# Designing a minibinder against an Actinomycetes nitroreductase

The target is a nitroreductase from Actinomycetes.

Target sequence: MGGREETEEITDSPNAWVAEHIRQYLATGGRAGPGMNDLLLTTRGRRSGTLRRTALLHVRDGERYILAASNAGADRHPAWYLNLTANPEVTIQIGREAFPATARTAAPEEKPRLWELIVAAVPSYRDYQEATDREIPVVIVDRAS

Starting binder sequence: SDEEDEAELRLDIRFLLIMAQDIDDETSSEEAEEKDKKDFEKQLRIAIMLIRRKIREIRRRKQ

Predicted structure:
Amino acid sequence: MGGREETEEITDSPNAWVAEHIRQYLATGGRAGPGMNDLLLTTRGRRSGTLRRTALLHVRDGERYILAASNAGADRHPAWYLNLTANPEVTIQIGREAFPATARTAAPEEKPRLWELIVAAVPSYRDYQEATDREIPVVIVDRAS
Amino acid sequence: SDEEDEAELRLDIRFLLIMAQDIDDETSSEEAEEKDKKDFEKQLRIAIMLIRRKIREIRRRKQ
Repeated sequence: MGGREETEEITDSPNAWVAEHIRQYLATGGRAGPGMNDLLLTTRGRRSGTLRRTALLHVRDGERYILAASNAGADRHPAWYLNLTANPEVTIQIGREAFPATARTAAPEEKPRLWELIVAAVPSYRDYQEATDREIPVVIVDRAS
Repeated sequence: SDEEDEAELRLDIRFLLIMAQDIDDETSSEEAEEKDKKDFEKQLRIAIMLIRRKIREIRRRKQ
């Protein structure tokens, strides 16, 4: 038995455009282009228990990372949101740095300010919310260490 | 410049396509596939609207 890595396999998004973006993100150390403020989010699949990775925009609130589960205006929550509500331990990668984090849904009293922070940075999120009767969740992510 | 405007638009379009559909590959049913299609059609409609808005903004800067 030779030495083997004990890293758990990560499955990238089944969306071909997202998977290609992830590949380029990893190859360039997060230099996806001017004005992009994206990160890679790895969640544990709520049914399979396997690691799943996707790419998202984020905004900062101090040392916290703020995500919106907009699913680009669709009427269903994105899979990454469903995964992290079942398993709040996630991994965030920004640039070349990946670190463990804990994710939670913003409470009703927290959401208004954080939503405005998101919309100020990325105005299209207002259009996403207008397109659906689903209240788009805001996710607060704290670095674990 | 026209070159900078074109590059800006390409990045915005790429980013909108990346933000489209987060497919739940842990579910495989006829119902799930139909919902995925409905989500994608809506996401595409919204993306087209956003792209058109960006084109108008770029054109406004050129007058």

All structures and binding changes described here are computed, reflecting how a structure prediction model judges each variant's interface, and none is measured.

## The connecting loop and its flanking helices

The first variant changes the binder's loop with Asp22Ser and Asp25Pro, and is predicted to bind more tightly. Ser22 gives up the aspartate's hydrogen bonds to the backbone of target Ala79 and Trp80. Pro25 stays against target Pro14 and Arg52 but forfeits the salt bridge to the latter, while binder Gln21 gains a hydrogen bond to target Thr54. Proline may compensate for the losses by stiffening the loop, though neither change is tested alone. This variant becomes the parent sequence, the baseline for further changes.

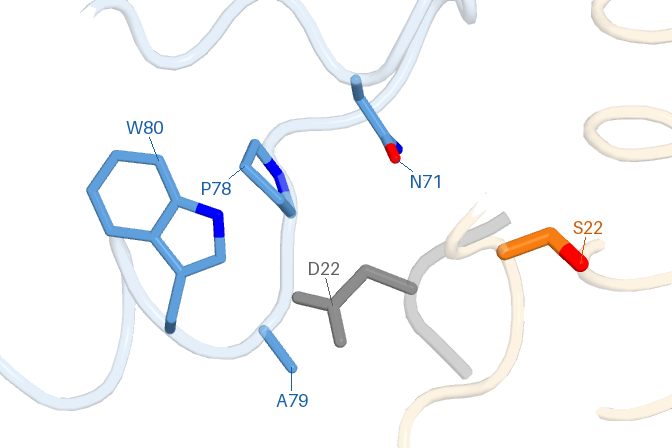
Asp22Ser near target Asn71, Pro78, Ala79 and Trp80, with the old side chain gray, the new one orange and target residues blue. Dashes in these pictures mark polar contacts in a single prediction; only those that persist from model to model count as bonds in the text.

Met19Phe with Leu50Met underperforms the parent sequence in silico. In the binder's first helix, Met19 touches target Leu57, Tyr125 and Tyr128, whereas phenylalanine leaves the tyrosines and lies along Ala55, Leu56 and Leu57. Met50, in the second helix, keeps the leucine's partners. The rigid ring may fit poorly where the first helix ends, and neither change is kept.

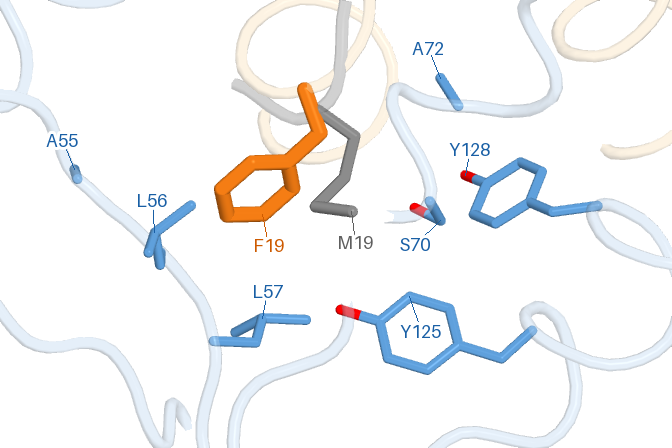
Met19Phe among target Ala55, Leu56, Leu57, Tyr125 and Tyr128.

Phe15Ala and Ile18Leu together are predicted to be tolerated, with no clear gain. Ala15 only grazes target Met36 and Leu57, which the phenylalanine covers. Leu18 retains target His21 and Ala55 and trades Met36 for Val18. A large ring at binder position 15 therefore appears dispensable. The parent sequence stays as it is.

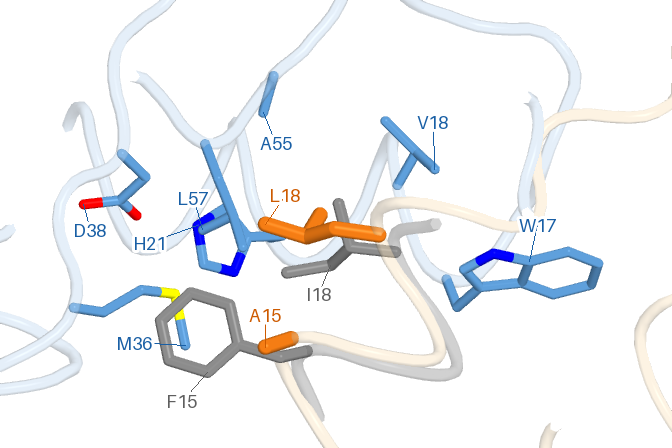
Ile18Leu and Phe15Ala beside target Val18, His21, Met36, Ala55 and Leu57.

With Asp24Tyr and Gln43Met, predicted affinity decreases sharply. Binder Asp24 forms a salt bridge with target Arg46 and rests on Ala79, while tyrosine merely brushes Pro14. Binder Gln43 hydrogen-bonds to the side chain and backbone of target Asn71, but methionine retains only contact with Ala72. Each change removes a well-matched polar interaction, so either could account for the decline.

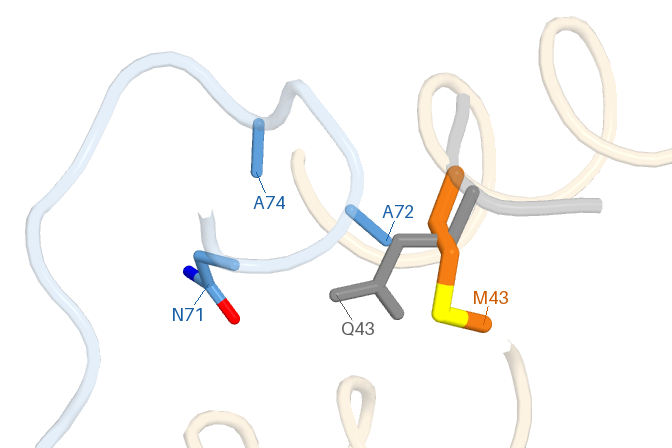
Gln43Met next to target Asn71, Ala72 and Ala74.

The combination of Ile18Val, Asp24Pro and Glu26Ser is strongly disfavored by the calculation. Binder Glu26 normally pairs with target Arg52 and hydrogen-bonds to the backbone of Arg46, Arg47 and Ser48, a setting well suited to a carboxylate. Neither Ser26 nor Pro24 holds a lasting contact, Val18 moves to target Trp17, and the whole binder shifts. The loop's acidic residues probably help fix its position.

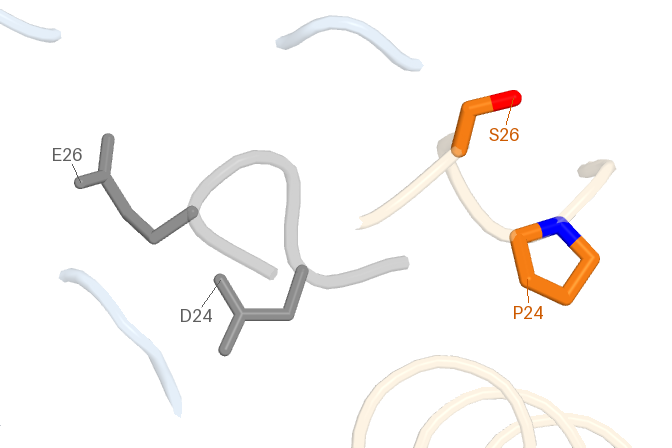
Glu26Ser and Asp24Pro, with the old binder laid onto the new pose and no target residue close enough to draw.

Leu17Ala paired with Lys42Arg is predicted to bind more weakly. Binder Ala17 still touches target Trp17, although the backbone hydrogen bond to it disappears. Arg42 preserves the salt bridge to target Asp75 and the bond to the Ala131 backbone, but loses the bond to Gly73. Lysine's compact amino group may fit these backbone oxygens better than arginine's broad tip, though the alanine could also contribute.

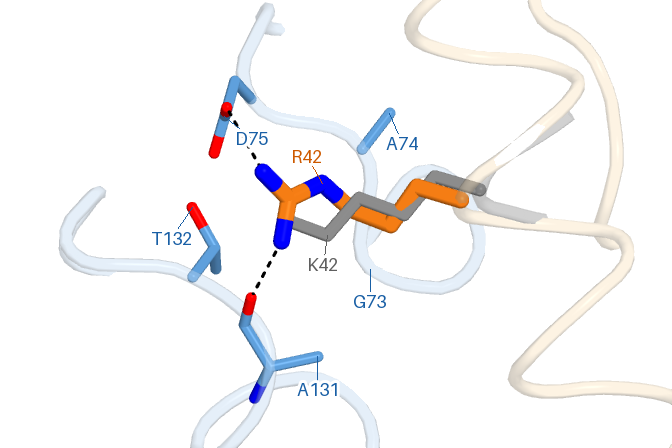
Lys42Arg beside target Gly73, Ala74, Asp75 and Ala131.

## The first helix and the entrance to the loop

Phe15Trp and Lys35Ser leave predicted affinity about level. Tryptophan keeps target Met36 and Leu57 and extends to His21 and Asp38. Ser35 remains against target Arg76 without the earlier backbone hydrogen bond. The larger ring brings no evident benefit in this pairing, and the parent sequence is retained.

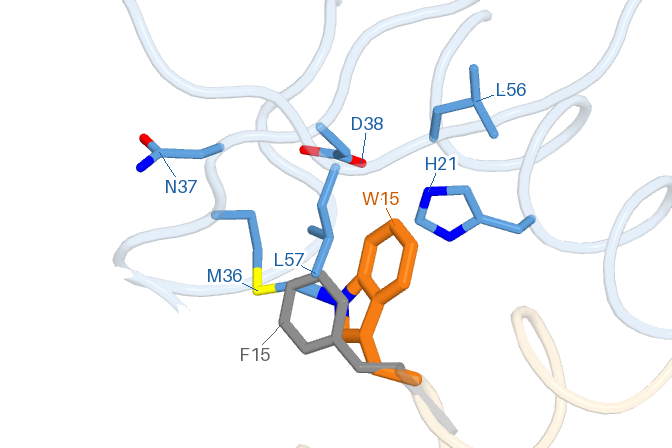
Phe15Trp near target His21, Met36, Asp38 and Leu57.

Phe15Met with Met19Ser is predicted to be advantageous. Flexible Met15 holds target Met36 and Leu57 and also reaches Val122. Ser19 gives up target Leu57 and Tyr125, keeps Tyr128, and forms a backbone-to-backbone hydrogen bond with Ala72. Nearby, binder Ile18 picks up target Leu57, and the backbone of binder Gln21 bonds to target Asn71. A small residue at position 19 may let the main chain settle closer, but the gain belongs to the pair. Both changes enter the parent sequence.

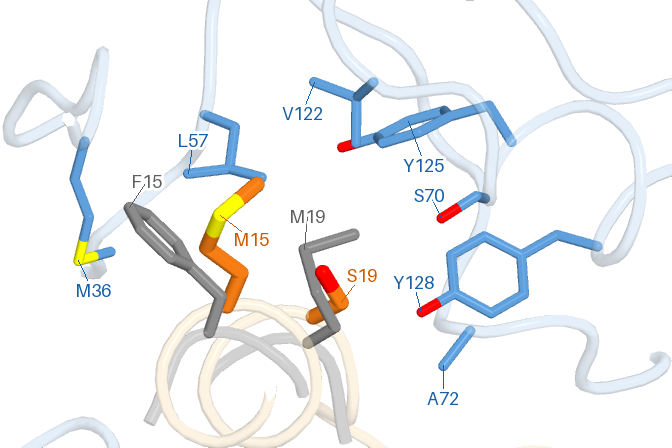
Met19Ser and Phe15Met among target Met36, Leu57, Ala72, Val122 and Tyr128.

Gln21Phe and Leu50Phe together are predicted to be severely damaging. Binder Gln21 hydrogen-bonds to target Thr54 and the Ala55 backbone, which a phenyl ring cannot do, and Phe21 lies against target Trp17 instead. Binder Ile18 also loses target Met36 and Leu57. Phe50 keeps target Asp127 and Tyr128 and adds Ser124, so the loss of the glutamine's polar network looks the likelier cause.

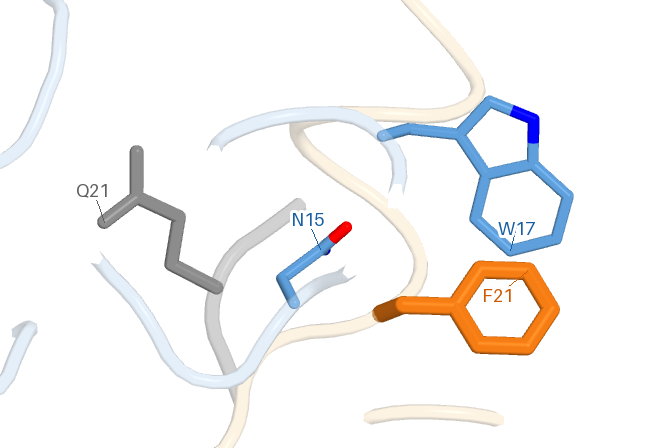
Gln21Phe near target Asn15 and Trp17, with the old binder laid onto the new pose.

Predicted affinity decreases with Arg14Thr and Pro25Val. Binder Arg14 hydrogen-bonds to target His21 and the Ala32 backbone, while the shorter threonine keeps only the contact with Met36. Val25 retains target Pro14 but leaves Arg52, and binder Glu26 loses its bond to the backbone of target Arg46. Both reduced reach and a looser loop are plausible costs.

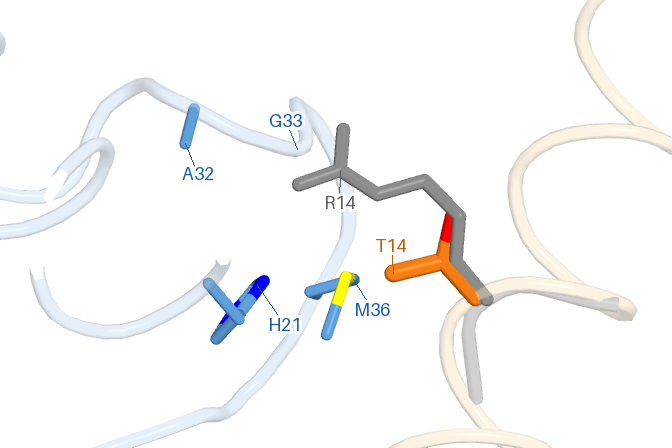
Arg14Thr beside target His21, Ala32, Gly33 and Met36.

The variant carrying Arg14Tyr and Gln43Met underperforms in silico. Tyrosine spreads across target Trp17, His21, Pro34 and Leu57 and hydrogen-bonds to Asp38, but sacrifices the arginine's bonds. Binder Ile18 loses target His21 and Met36. Met43 stays beside target Asn71 without hydrogen-bonding to it. The added nonpolar contact apparently fails to make up for what is lost.

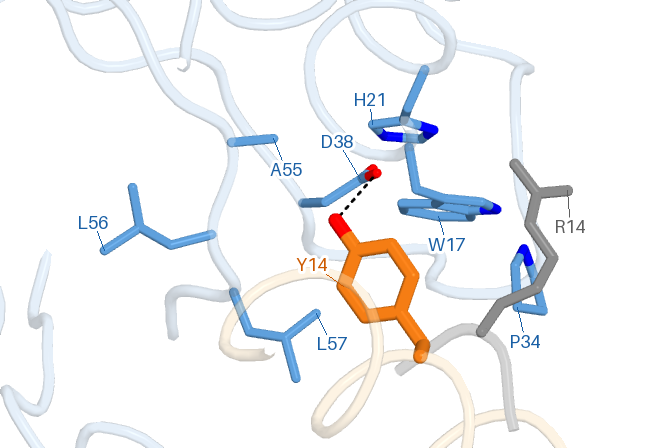
Arg14Tyr among target Trp17, His21, Pro34, Asp38 and Leu57.

Leu17Tyr with Pro25Leu is disfavored by the calculation. Binder Tyr17 still meets target Trp17, and Leu25 still meets Pro14 and Arg52, so the direct contacts do not explain the result. Elsewhere, binder Arg14 loses its bond to target His21, and binder Glu26 its bond to the target Arg46 backbone. The latter loss also accompanies Pro25Val, suggesting that proline helps position the neighboring glutamate.

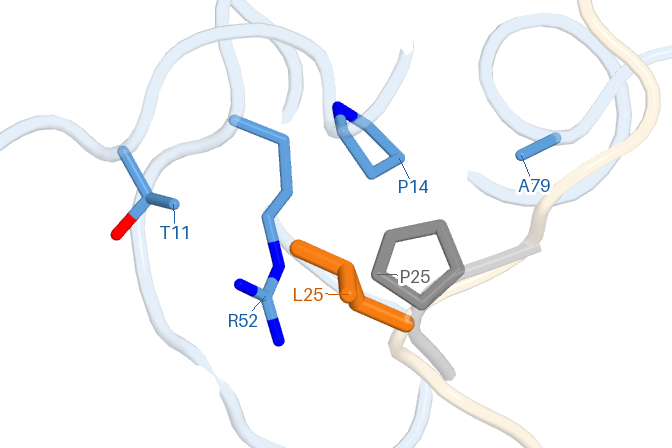
Pro25Leu near target Thr11, Pro14, Arg52 and Ala79.

## The second helix and neighboring surfaces

Thr27Lys and Asp39His give a variant predicted to bind much more weakly. Binder Asp39 forms a salt bridge with target Arg76, whereas histidine stays in contact without that pairing. Thr27 sits at the fringe of the interface, and lysine there brings a positive charge close to the same arginine. Both changes plausibly worsen the charge balance around target Arg76.

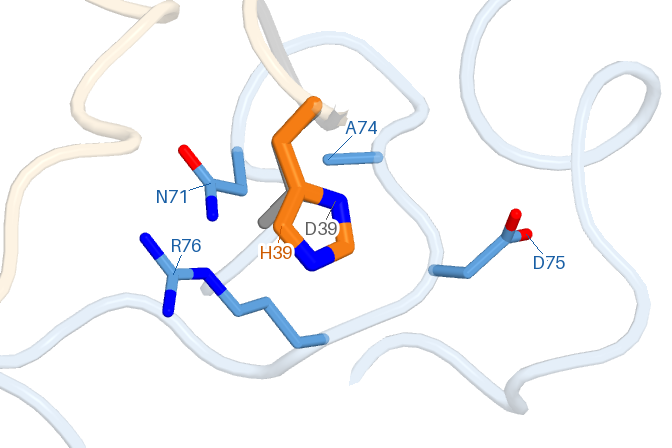
Asp39His beside target Asn71, Ala74, Asp75 and Arg76.

Together, Arg14His, Met49Ile and Arg53Met are predicted to be damaging. His14 preserves a hydrogen bond to target His21 but not to the Ala32 backbone. Met53 loses the arginine's salt bridge with target Asp127, and Ile49 gives up only a marginal contact with that residue. The arginine replacements seem the more likely causes, though their effects cannot be separated.

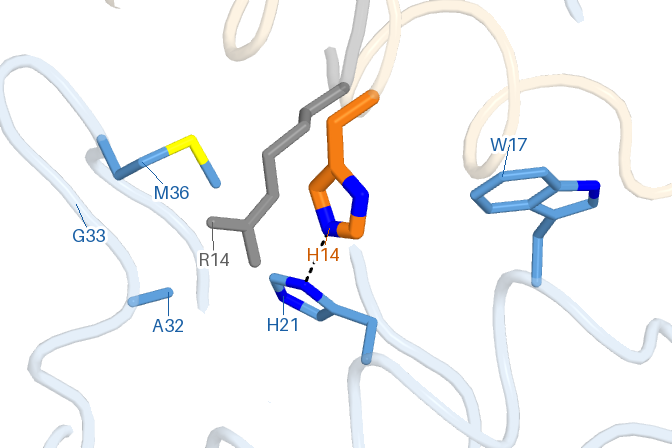
Arg14His near target Trp17, His21, Ala32 and Met36.

Leu17Gly with Phe40Ile performs about as well as the parent sequence in silico. Glycine surrenders most of the leucine's contact with target Trp17, and neither residue at binder position 40 touches the target consistently in this comparison. The Leu17 side chain thus appears to matter little, which hints that Lys42Arg drives the decline in the earlier pairing with Leu17Ala. Neither change is adopted.

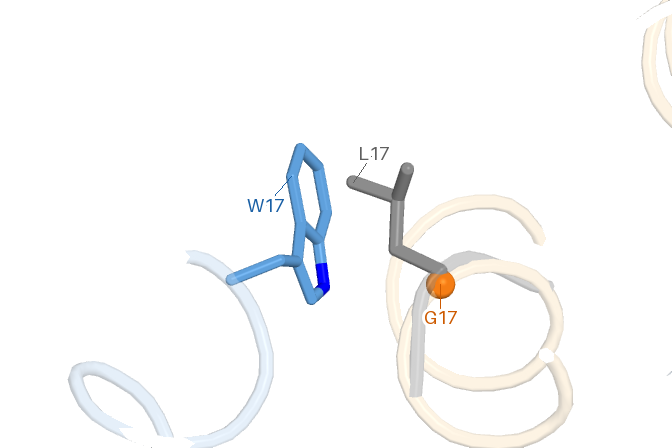
Binder Leu17Gly opposite target Trp17.

With Leu16Lys, Ala20Met and Asp36Glu, predicted affinity increases. Met20 settles against target Ala72, which the alanine only skims, and binder Ser19 gains contact there too. Lys16, like the leucine, remains peripheral near target Tyr128, while Glu36 loses the aspartate's salt bridge to target Arg76. A closer fit around Ala72 may outweigh that loss, but no variant isolates it. All three changes pass into the parent sequence.

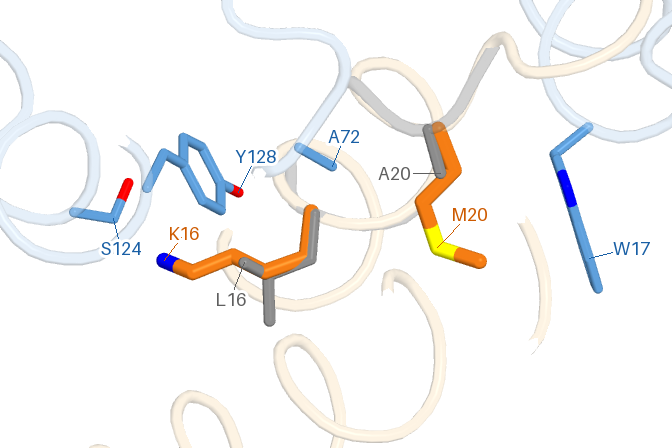
Ala20Met and Leu16Lys with target Trp17, Ala72, Ser124 and Tyr128.

Lys16Asp and Ile23Met are predicted to be neutral as a pair. Asp16 adds a hydrogen bond to target Tyr128. Met23 reproduces the isoleucine's contacts with target Pro14 and Asn15, including a hydrogen bond made through the binder's backbone. Both positions seem to allow some variety, and the parent sequence is unchanged.

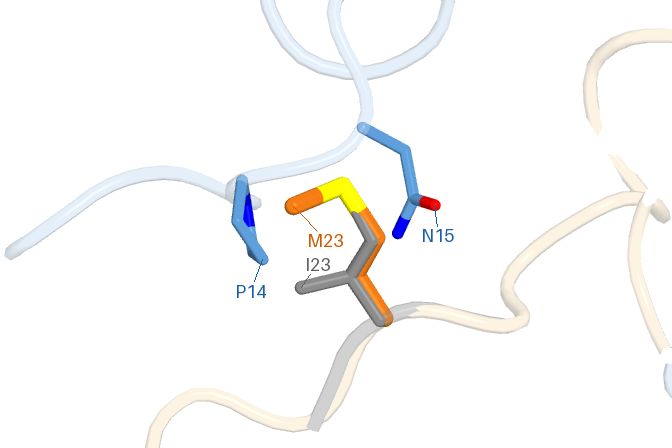
Ile23Met against target Pro14 and Asn15.

Lys35Asp with Leu50Arg underperforms by a wide margin in silico. Arg50 gains a salt bridge to target Asp127 but abandons the leucine's contact with Tyr128. Asp35 still touches target Arg76, while binder Asp39 now sits near the like-charged target Asp75, and binder Ile18 loses target Met36 and Leu57. The new ion pair may be too little to offset poorer hydrophobic contact and added repulsion.

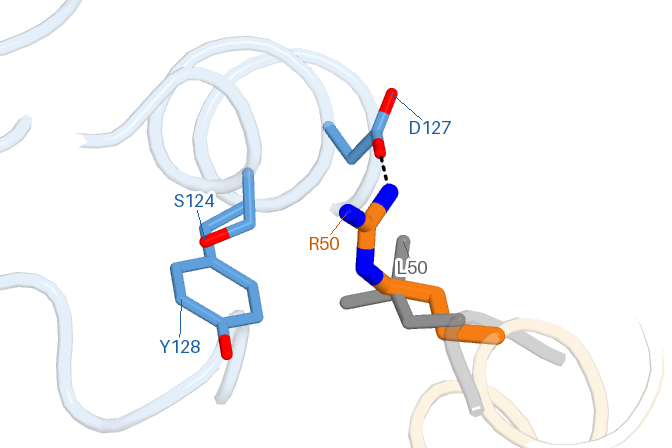
Leu50Arg beside target Ser124, Asp127 and Tyr128.

Leu17Trp, Lys35Asp and Lys42Trp in combination are predicted to be highly damaging. The model cannot place this binder reliably, so its new contacts are unknown. In the parent sequence, Lys42 links target Asp75 with the backbones of Gly73 and Ala131. A bulky, uncharged tryptophan is unlikely to fill that role, although the other changes may share the blame.

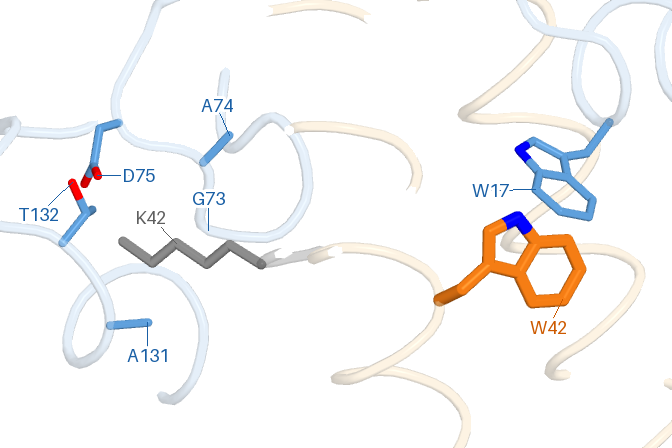
Lys42Trp near target Gly73, Asp75 and Ala131, with the variant laid onto the parent sequence's pose.

## The interface as a whole

The best design overall carries Phe15Met, Leu16Lys, Met19Ser, Ala20Met, Asp22Ser, Asp25Pro and Asp36Glu. It is predicted to bind far more tightly than the starting binder, and its interface is modelled with confidence.

Final binder sequence: SDEEDEAELRLDIRMKLISMQSIDPETSSEEAEEKEKKDFEKQLRIAIMLIRRKIREIRRRKQ

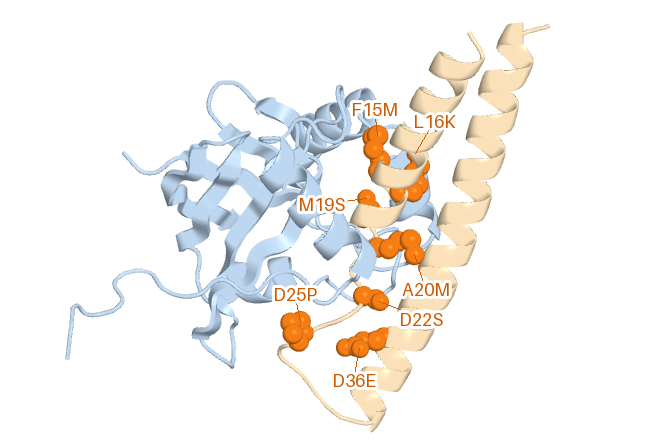
The final complex, with the target pale blue, the binder pale orange and side chains that differ from the start shown as orange spheres.

Because every variant combines changes, preferences at single positions remain inferences. The predictions chiefly favor a binder that matches the target's charges and bonds to its exposed backbone. Acidic side chains at binder positions 24, 26 and 39 meet target Arg46, Arg52 and Arg76, respectively, while binder Lys42 and Arg53 meet target Asp75 and Asp127. Glutamines at positions 21 and 43 supply hydrogen bonds around target Thr54 and Asn71, and arginine at position 14 spans target His21 and Ala32.

Between these polar anchors, the calculation favors moderately sized nonpolar residues: binder Met15 and Ile18 against target Met36 and Leu57, binder Met20 against target Ala72, and binder Leu50 and the unvaried Ile46 against target Tyr128. A small residue at position 19 and proline at position 25 appear to help the binder's backbone fit. Positions 15, 16, 23 and 40 seem to offer the most freedom.

The predictions argue against exchanging the polar anchors for hydrophobic or aromatic side chains, stripping the acids from positions 24 and 26, or adding positive charge at position 27 near target Arg76. No variant that introduces an aromatic residue improves on its parent sequence in silico, so preserving the existing polar network looks more promising than adding bulk.